# Fitting a minibinder to an HK97 gp10 family phage protein

An exposed β-strand edge offers backbone hydrogen bonds, while the helices beside it present nonpolar side chains mixed with charged ones. A binder must cover such a surface without stranding polar groups away from water. That is the problem posed here by an HK97 gp10 family phage protein from Enterocloster citroniae.

Target sequence: MAKVKVNVKMNDKMILLMTKAQKQAAIMTMEAMKRDIEKAEIVPRDVGTLEESVTASTGLINKGTVRLEYNTPYARRLYYHPEYDFSHDENANAQGEWLEPYIDGVKKSYARDTYKKIFKTMTGV

Starting 63-residue minibinder: GEEDEREALVLTIGVDGDTFTLQVSLYLATDPDDESSYEELGRSTSSLEFLEIFIKKNIISFV

Predicted complex (target, then binder):
Amino acid sequence: MAKVKVNVKMNDKMILLMTKAQKQAAIMTMEAMKRDIEKAEIVPRDVGTLEESVTASTGLINKGTVRLEYNTPYARRLYYHPEYDFSHDENANAQGEWLEPYIDGVKKSYARDTYKKIFKTMTGV
Amino acid sequence: GEEDEREALVLTIGVDGDTFTLQVSLYLATDPDDESSYEELGRSTSSLEFLEIFIKKNIISFV
């Protein structure tokens, strides 16, 4: 047998750094996306304080997941009816399906690009 | 109805270090504390090629 199986191990300090950086970058990416959504003024808004009562959940962070909950009144109705005539008194671009651009629209790369930038900053790569 | 007022939109960002992917998922939930109430509205999966390359570079450096 001519080929030796190579057991390549990153040292423990590098593994720990990578794990912490991945988790922190995920959290910071979600915070950045939250601010980008707010800046875009796209959420249907009749009660100004509800959009601001959003909290990141860290219960799944050990699985690499961050959650952001929006308590938007009538969320299902407003999200599925983009044809509604939304008030623009509070948010100039209020619309239905307001998160769709980040899923399958013009901002679908936003999370990846933001995560990459944050991760590189934290690790120096 | 009044049930509409209790619904929440849940946005998630998940990173999988084994497949080097980032996933953005959007749900509607009638009870945010009950995962059985979640309805997926959409999901986007992106490749983290930079991370895979970085890890491979560091692994090769140990050989």
């Amino acid at each position: 047998m001519a080929k030796v199986k190579v057991n390549v191990k990153m040292n423990d300090k590098m593994i720990l750094l990578m794990t912490k950086a991945q988790k922190q970058a995920a959290i910071m990416t979600m915070e950045a996306m939250k601010r980008d959504i707010e800046k875009a003024e796209i959420v249907p808004r009749d009660v100004g304080t509800l959009e601001e009562s959003v909290t990141a959940s860290t219960g799944l962070i050990n699985k690499g997941t961050v959650r952001l909950e929006y308590n938007t009144p009538y969320a299902r109705r407003l999200y599925y009816h983009p044809e509604y005539d939304f008030s623009h008194d509070e948010n100039a671009n209020a619309q239905g399906e307001w998160l769709e651009p980040y899923i399958d629209g013009v901002k679908k790369s936003y999370a990846r690009d933001t995560y990459k930038k944050i991760f590189k900053t934290m690790t120096g790569v | 109805g009044e049930e509409d007022e209790r619904e929440a939109l849940v946005l998630t960002i998940g990173v999988d270090g084994d497949t080097f992917t980032l996933q953005v998922s959007l749900y509607l939930a009638t009870d945010p504390d009950d995962e059985s109430s979640y309805e997926e509205l959409g999901r986007s999966t992106s490749s983290l090629e930079f991370l895979e390359i970085f890890i491979k570079k560091n692994i090769i450096s140990f050989v």

All structures and outcomes here are computed, and no experiment confirms them. Each round alters the incumbent, the best design so far. Target residues are marked as such; all others belong to the binder.

## The paired strand and the sheet beside it

What does G1V/V10W do to the starting design?

The modelled interface deteriorates. Position 1 has no stable contact in either form. W10 lies against target R67 and E69 as valine does, but P32 and Y38 lose their hydrogen bonds to that arginine. The bulky indole may disturb this polar cluster. The starting design remains the incumbent.

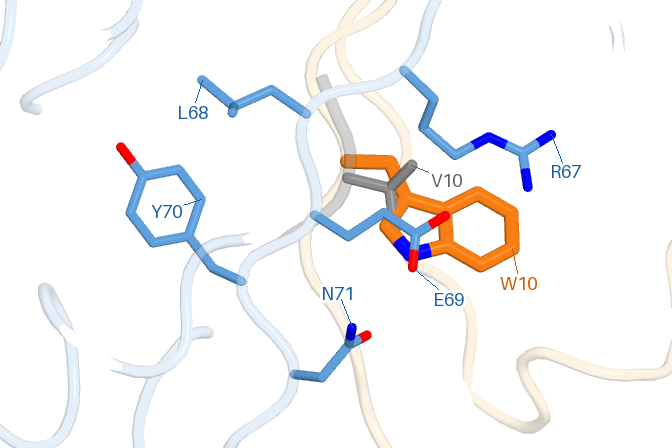
V10W is shown with the old side chain in gray, the new one in orange and target residues R67 to N71 in blue. Only one of the repeated predictions is pictured each time, with dashes for its possible hydrogen bonds; the text follows the consensus of the predictions, so the two can differ.

How does I13A/L26V fare?

It comes out behind in the prediction. On the first strand, A13 keeps the backbone hydrogen bond to target V66 but no longer reaches target T29 and M30. On the second, V26 retains target L99 and I103 but loses target Y79. Both substitutions remove nonpolar bulk, so either could leave the interface underfilled.

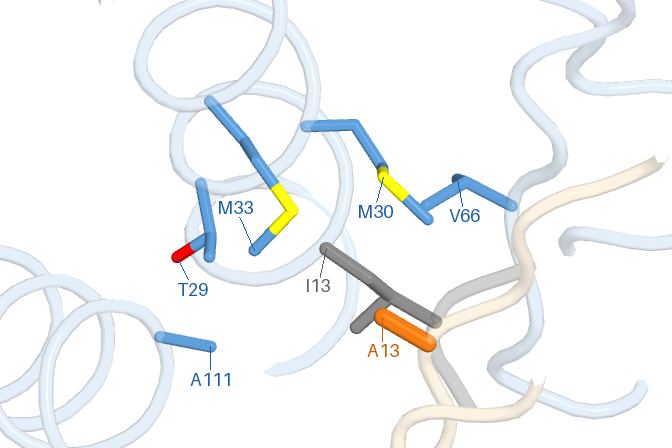
I13A appears with target T29, M30, M33 and V66.

What follows from E5Q/L28I?

The prediction is essentially unchanged, and the incumbent stays. In the first helix, Q5 gives up target Y74 and only grazes target P73. On the second strand, I28 keeps target R76 but loses target A75. These lost contacts seem to matter little.

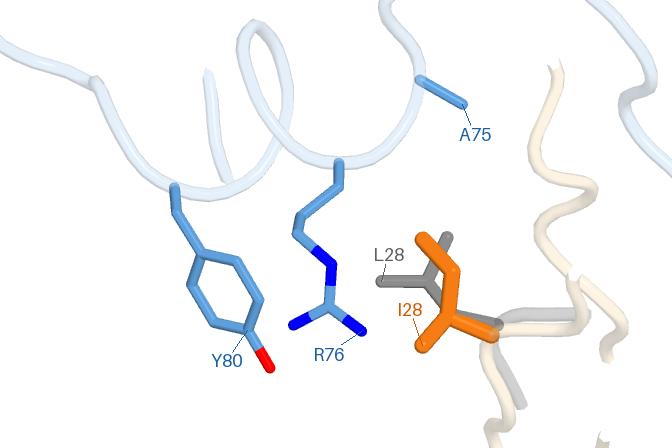
L28I is drawn beside target A75, R76 and Y80.

Where does G14D/Y38L/E39D leave the design?

It falls far behind, with no reliable predicted placement. In the incumbent's third strand, Y38 hydrogen-bonds to target R67, while E39 forms a salt bridge with target R76 and a hydrogen bond with target Y80. Leucine lacks the hydroxyl, aspartate has less reach, and D14 adds charge near target G64 and T65. Any of these could contribute.

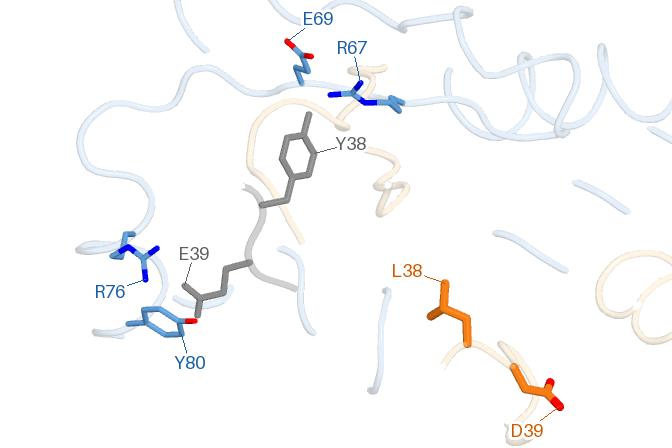
E39D and Y38L are laid onto the earlier pose, with target R67, E69, R76 and Y80.

What is the effect of L9I/I13W/V24L?

The modelled interface deteriorates sharply. On the first strand, I9 trades target W98 for target A75 and Y79, and W13 leaves target T29 and M30 for target A26, G64 and Y115. On the second, L24 adds target M33 and Y102. V15 and F50 both lose target Y115, suggesting that the indole displaces its neighbours, though this round cannot isolate it.

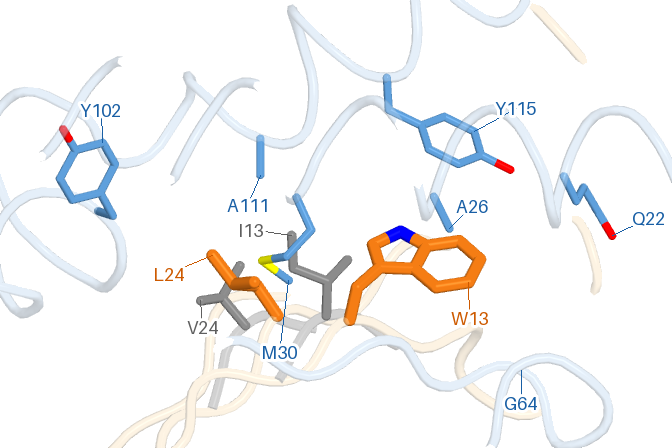
I13W and V24L appear among target A26, M30, Y102 and Y115.

How does the design respond to I13S/L26P?

It comes out far behind in the prediction, and its position on the target becomes uncertain. Serine puts a hydroxyl where isoleucine meets target T29 and M30. Proline replaces a leucine touching target Y79, L99 and I103, and removes a backbone NH from a strand. Both packing and the binder's fold may suffer.

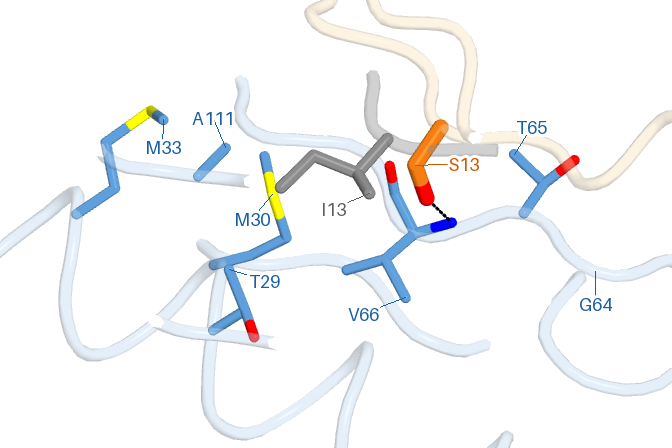
I13S is shown near target T29, M30 and V66.

## The second helix and the adjoining strands

What happens with V15W/F54M?

The prediction is about level, so neither is kept. On the first strand, W15 leaves target Y115 for a broad patch including target Q22, K23 and A26. In the second helix, M54 keeps target M18 but loses target V125, and L51 parts from target F119. Gains and losses may cancel.

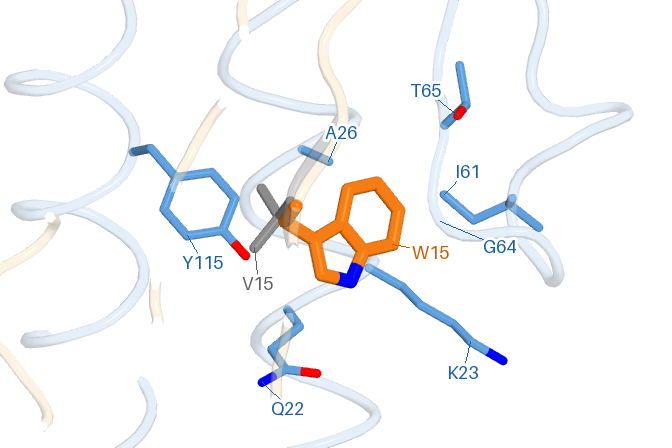
V15W is drawn with target Q22, K23, A26 and Y115.

How does G1F/L51K/F62H compare with the incumbent?

It comes out behind in the prediction. Position 1 still has no lasting partner. K51 loses leucine's contact with target F119, and H62, on the fourth strand, loses phenylalanine's contact with target M10. More polar side chains plausibly suit these greasy partners less well.

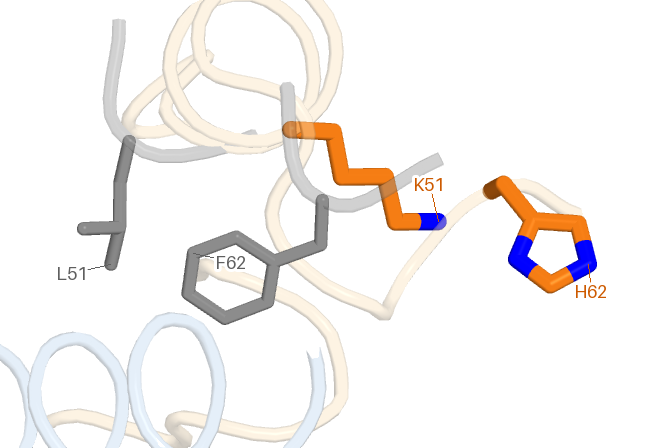
F62H and L51K are shown with the old binder laid onto the new pose and no target residue near enough to draw.

What does V10I/V24I change?

The modelled interface holds steady, as does the incumbent. I10 keeps target R67 but loses target E69, while I24 reaches target A111 as well as target I103. Both positions appear to tolerate one more carbon on a β-branched side chain.

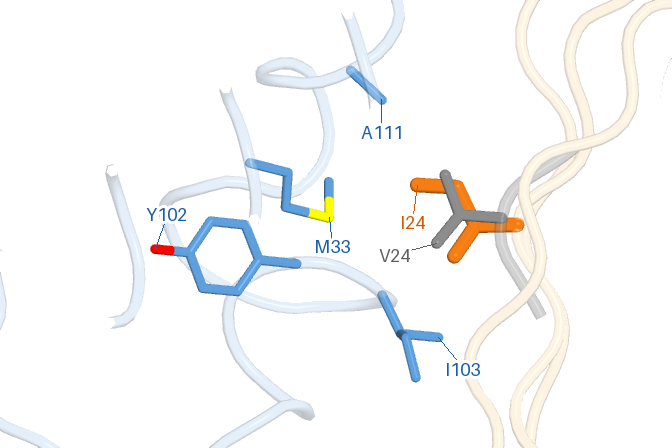
V24I appears with target M33, Y102, I103 and A111.

What comes of E2D/V15I/G17I?

The modelled interface improves, and this design becomes the incumbent. D2 stays clear of the target. I15 keeps valine's backbone hydrogen bond to target G64 and contact with target Y115, while I17, in a loop, brushes target Q22. The gains lie elsewhere: F54 meets target T123, N58 target M14, and I59 target M10. The helix may settle more closely, but the local contacts do not explain why.

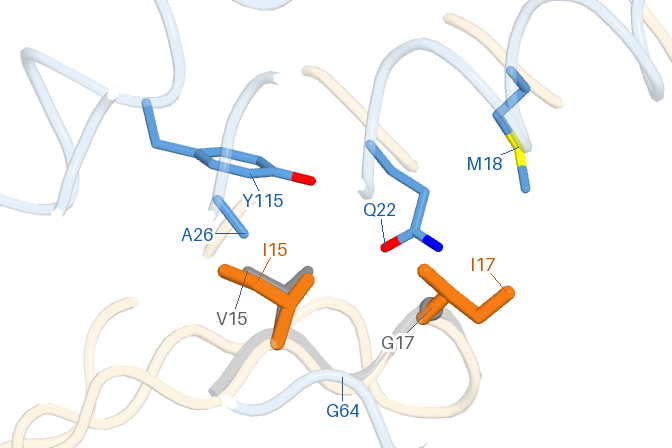
V15I and G17I are drawn with target M18, Q22, G64 and Y115.

How does D18E/L48P/L51I perform on this new background?

It trails in the prediction. Loop position 18 has no stable contact either way, and P48 still meets target Y115. I51, however, loses target F119, and F54 loses target F119 and T123. A rigid proline in the preceding loop or β-branching within the helix could shift this whole segment.

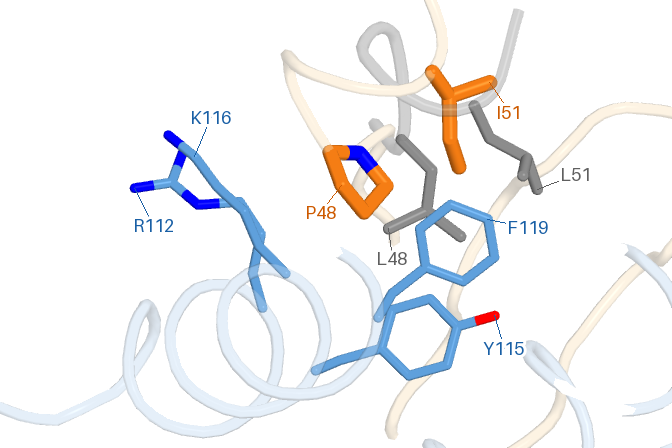
L48P and L51I appear beside target R112, Y115, K116 and F119.

## Along the first strand and its flanks

What is the result of I13V/G14K/L28N?

The prediction hardly moves, and the incumbent stands. V13 retains target M30 and the backbone bond to target V66. K14 only skims target K63 to T65, and N28 keeps a faint contact with target R76. E39 also loses its salt bridge to that arginine, which suggests that this pairing is dispensable.

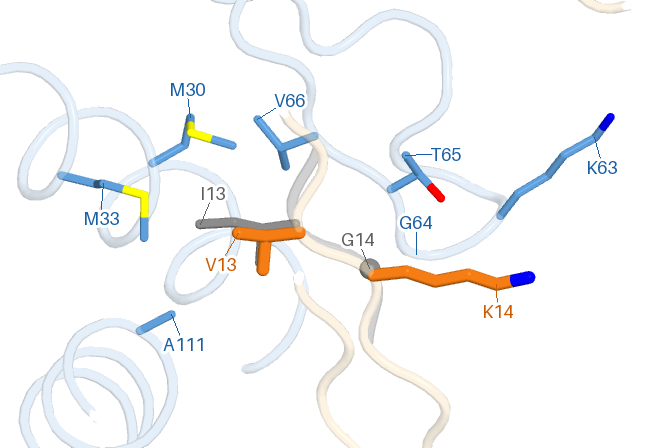
I13V and G14K are shown with target M30 and K63 to V66.

Where does E7R/L22G/I60H land?

It lands far behind in the prediction, without a trustworthy docked arrangement. In the incumbent, loop residue E7 pairs with target R76, L22 on the second strand covers target A111 and Y115, and I60 on the fourth meets target M10. Charge repulsion, a cavity and added polarity are all plausible causes that this round cannot separate.

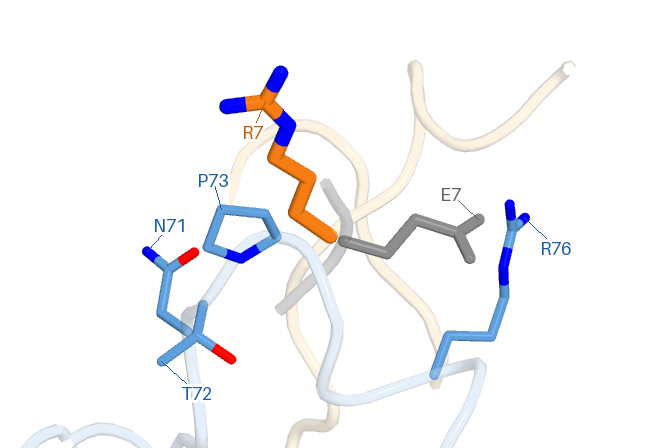
E7R is drawn near target N71, T72, P73 and R76.

What does L9I/I15V do?

The modelled interface deteriorates. I9 preserves the backbone bond to target Y70 and contact with target Y79, but exchanges target W98 and L99 for target A75. Restoring V15 leaves that position's partners unchanged. Branching next to the backbone may fit position 9 poorly, although the reversion could also contribute.

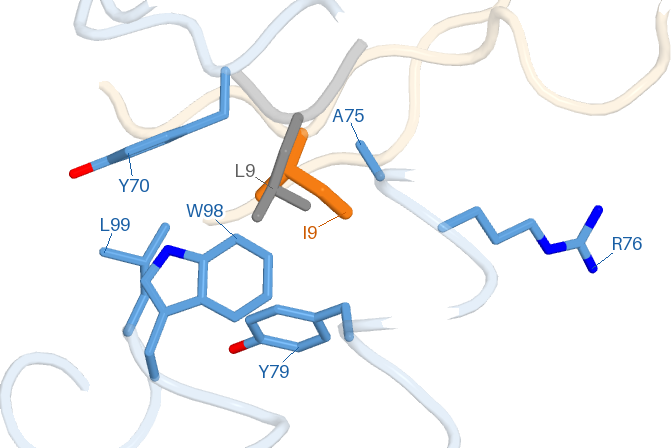
L9I appears among target Y70, A75, Y79, W98 and L99.

And what of L9M/I13V/N58E?

It draws roughly level in the prediction and is not carried forward. M9 keeps all of leucine's partners and adds target A75, consistent with a flexible chain fitting this pocket. V13 again holds target M30, while E58 loses asparagine's contact with target M14 at no evident net cost.

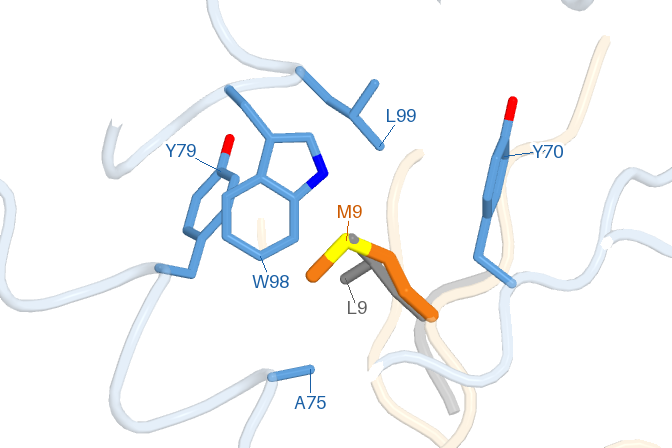
L9M is shown with target A75, Y79, W98 and L99.

## Facing the target's helices

How does G14Y/G42E turn out?

It comes out ahead in the prediction and becomes the incumbent. Y14 rests against target G64, and E42, on the third strand, against target I103; the glycines scarcely reach either. L11 gains target L99 and I103, and E35 forms a salt bridge with target R67. Fuller packing may outweigh placing E42 near the like charges of target E100 and D104, but neither substitution can claim the gain alone.

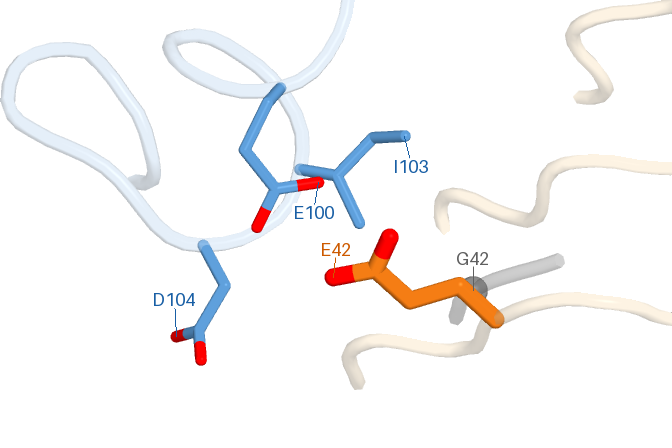
G42E is drawn beside target E100, I103 and D104.

What happens when this design takes E7S/F54L?

The modelled interface deteriorates. S7 loses the salt bridge to target R76, although D4 picks one up. L54 keeps target M18 but gives up target M14, F119, T123 and V125. Leucine may span this patch less well than the ring does. Methionine here is tolerated alongside V15W in an earlier background, however, so E7S may share the responsibility.

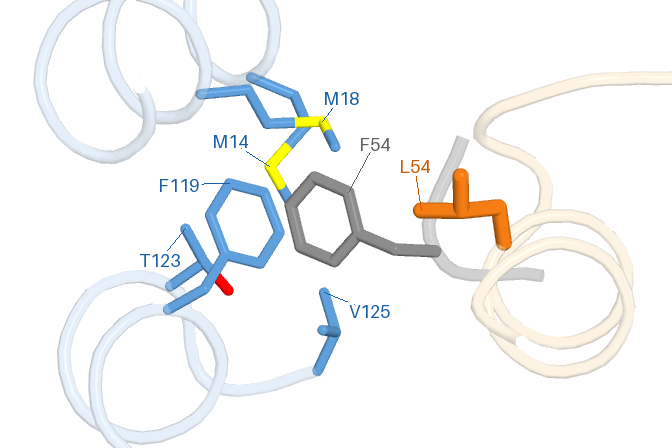
F54L appears among target M14, M18, F119, T123 and V125.

How does L26R/Y38D/F50L fare?

It comes out far behind in the prediction. R26 keeps leucine's partners and adds a hydrogen bond to target Y80 and a salt bridge to target E100. D38 loses target R67, and L50 retains target F119 but loses target Y115 and K116. The new polar bonds apparently cannot repay the lost aromatic contacts and the possible cost of partly burying a charge.

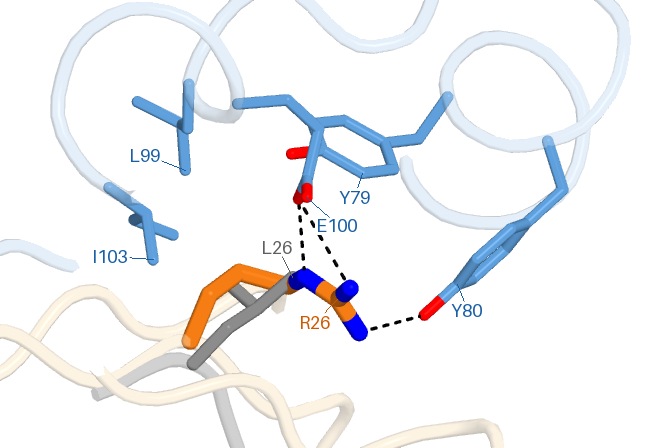
L26R is shown with target Y79, Y80, E100 and I103.

## The interface as a whole

The best design carries E2D/V15I/G17I and G14Y/G42E. It comes out far ahead of the start in the prediction, with a confidently modelled interface.

Its sequence: GDEDEREALVLTIYIDIDTFTLQVSLYLATDPDDESSYEELERSTSSLEFLEIFIKKNIISFV

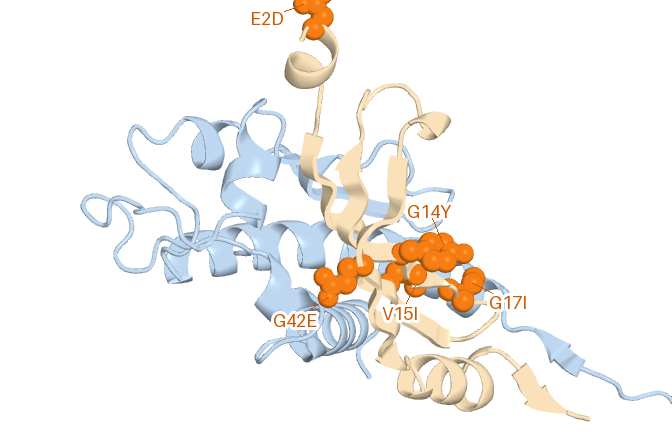
The final complex shows the target in pale blue and the binder in pale orange, with side chains that differ from the start as orange spheres.

Because substitutions come in groups, preferences at single positions remain inferences. The predictions favor a first strand whose backbone at positions 9, 11, 13 and 15 pairs with target Y70, L68, V66 and G64. Nonpolar side chains accompany this pairing: leucine or methionine at 9, leucine at 11, isoleucine or valine at 13, and isoleucine at 15. Beside them, L22, V24 and L26 cover target Y79, I103, A111 and Y115.

In the second helix, the predictions favor large hydrophobic residues, with F50, L51 and F54 spanning target Y115, F119 and M18. The binder's tail adds backbone pairing with target N7, K9 and N11. At the polar rim, the favored designs keep E7 against target R76 and Y38 against target R67. Position 28 is permissive, and positions 14, 17 and 42 have room for more than glycine.

Designs fall behind in the prediction when their substitutions include alanine, serine or tryptophan at 13, tryptophan at 10, isoleucine at 9 or 51, or any tested replacement of E7, L26 or Y38. More broadly, the predictions disfavor adding prolines at contact positions, and putting gaps or charges into the nonpolar centre of the interface.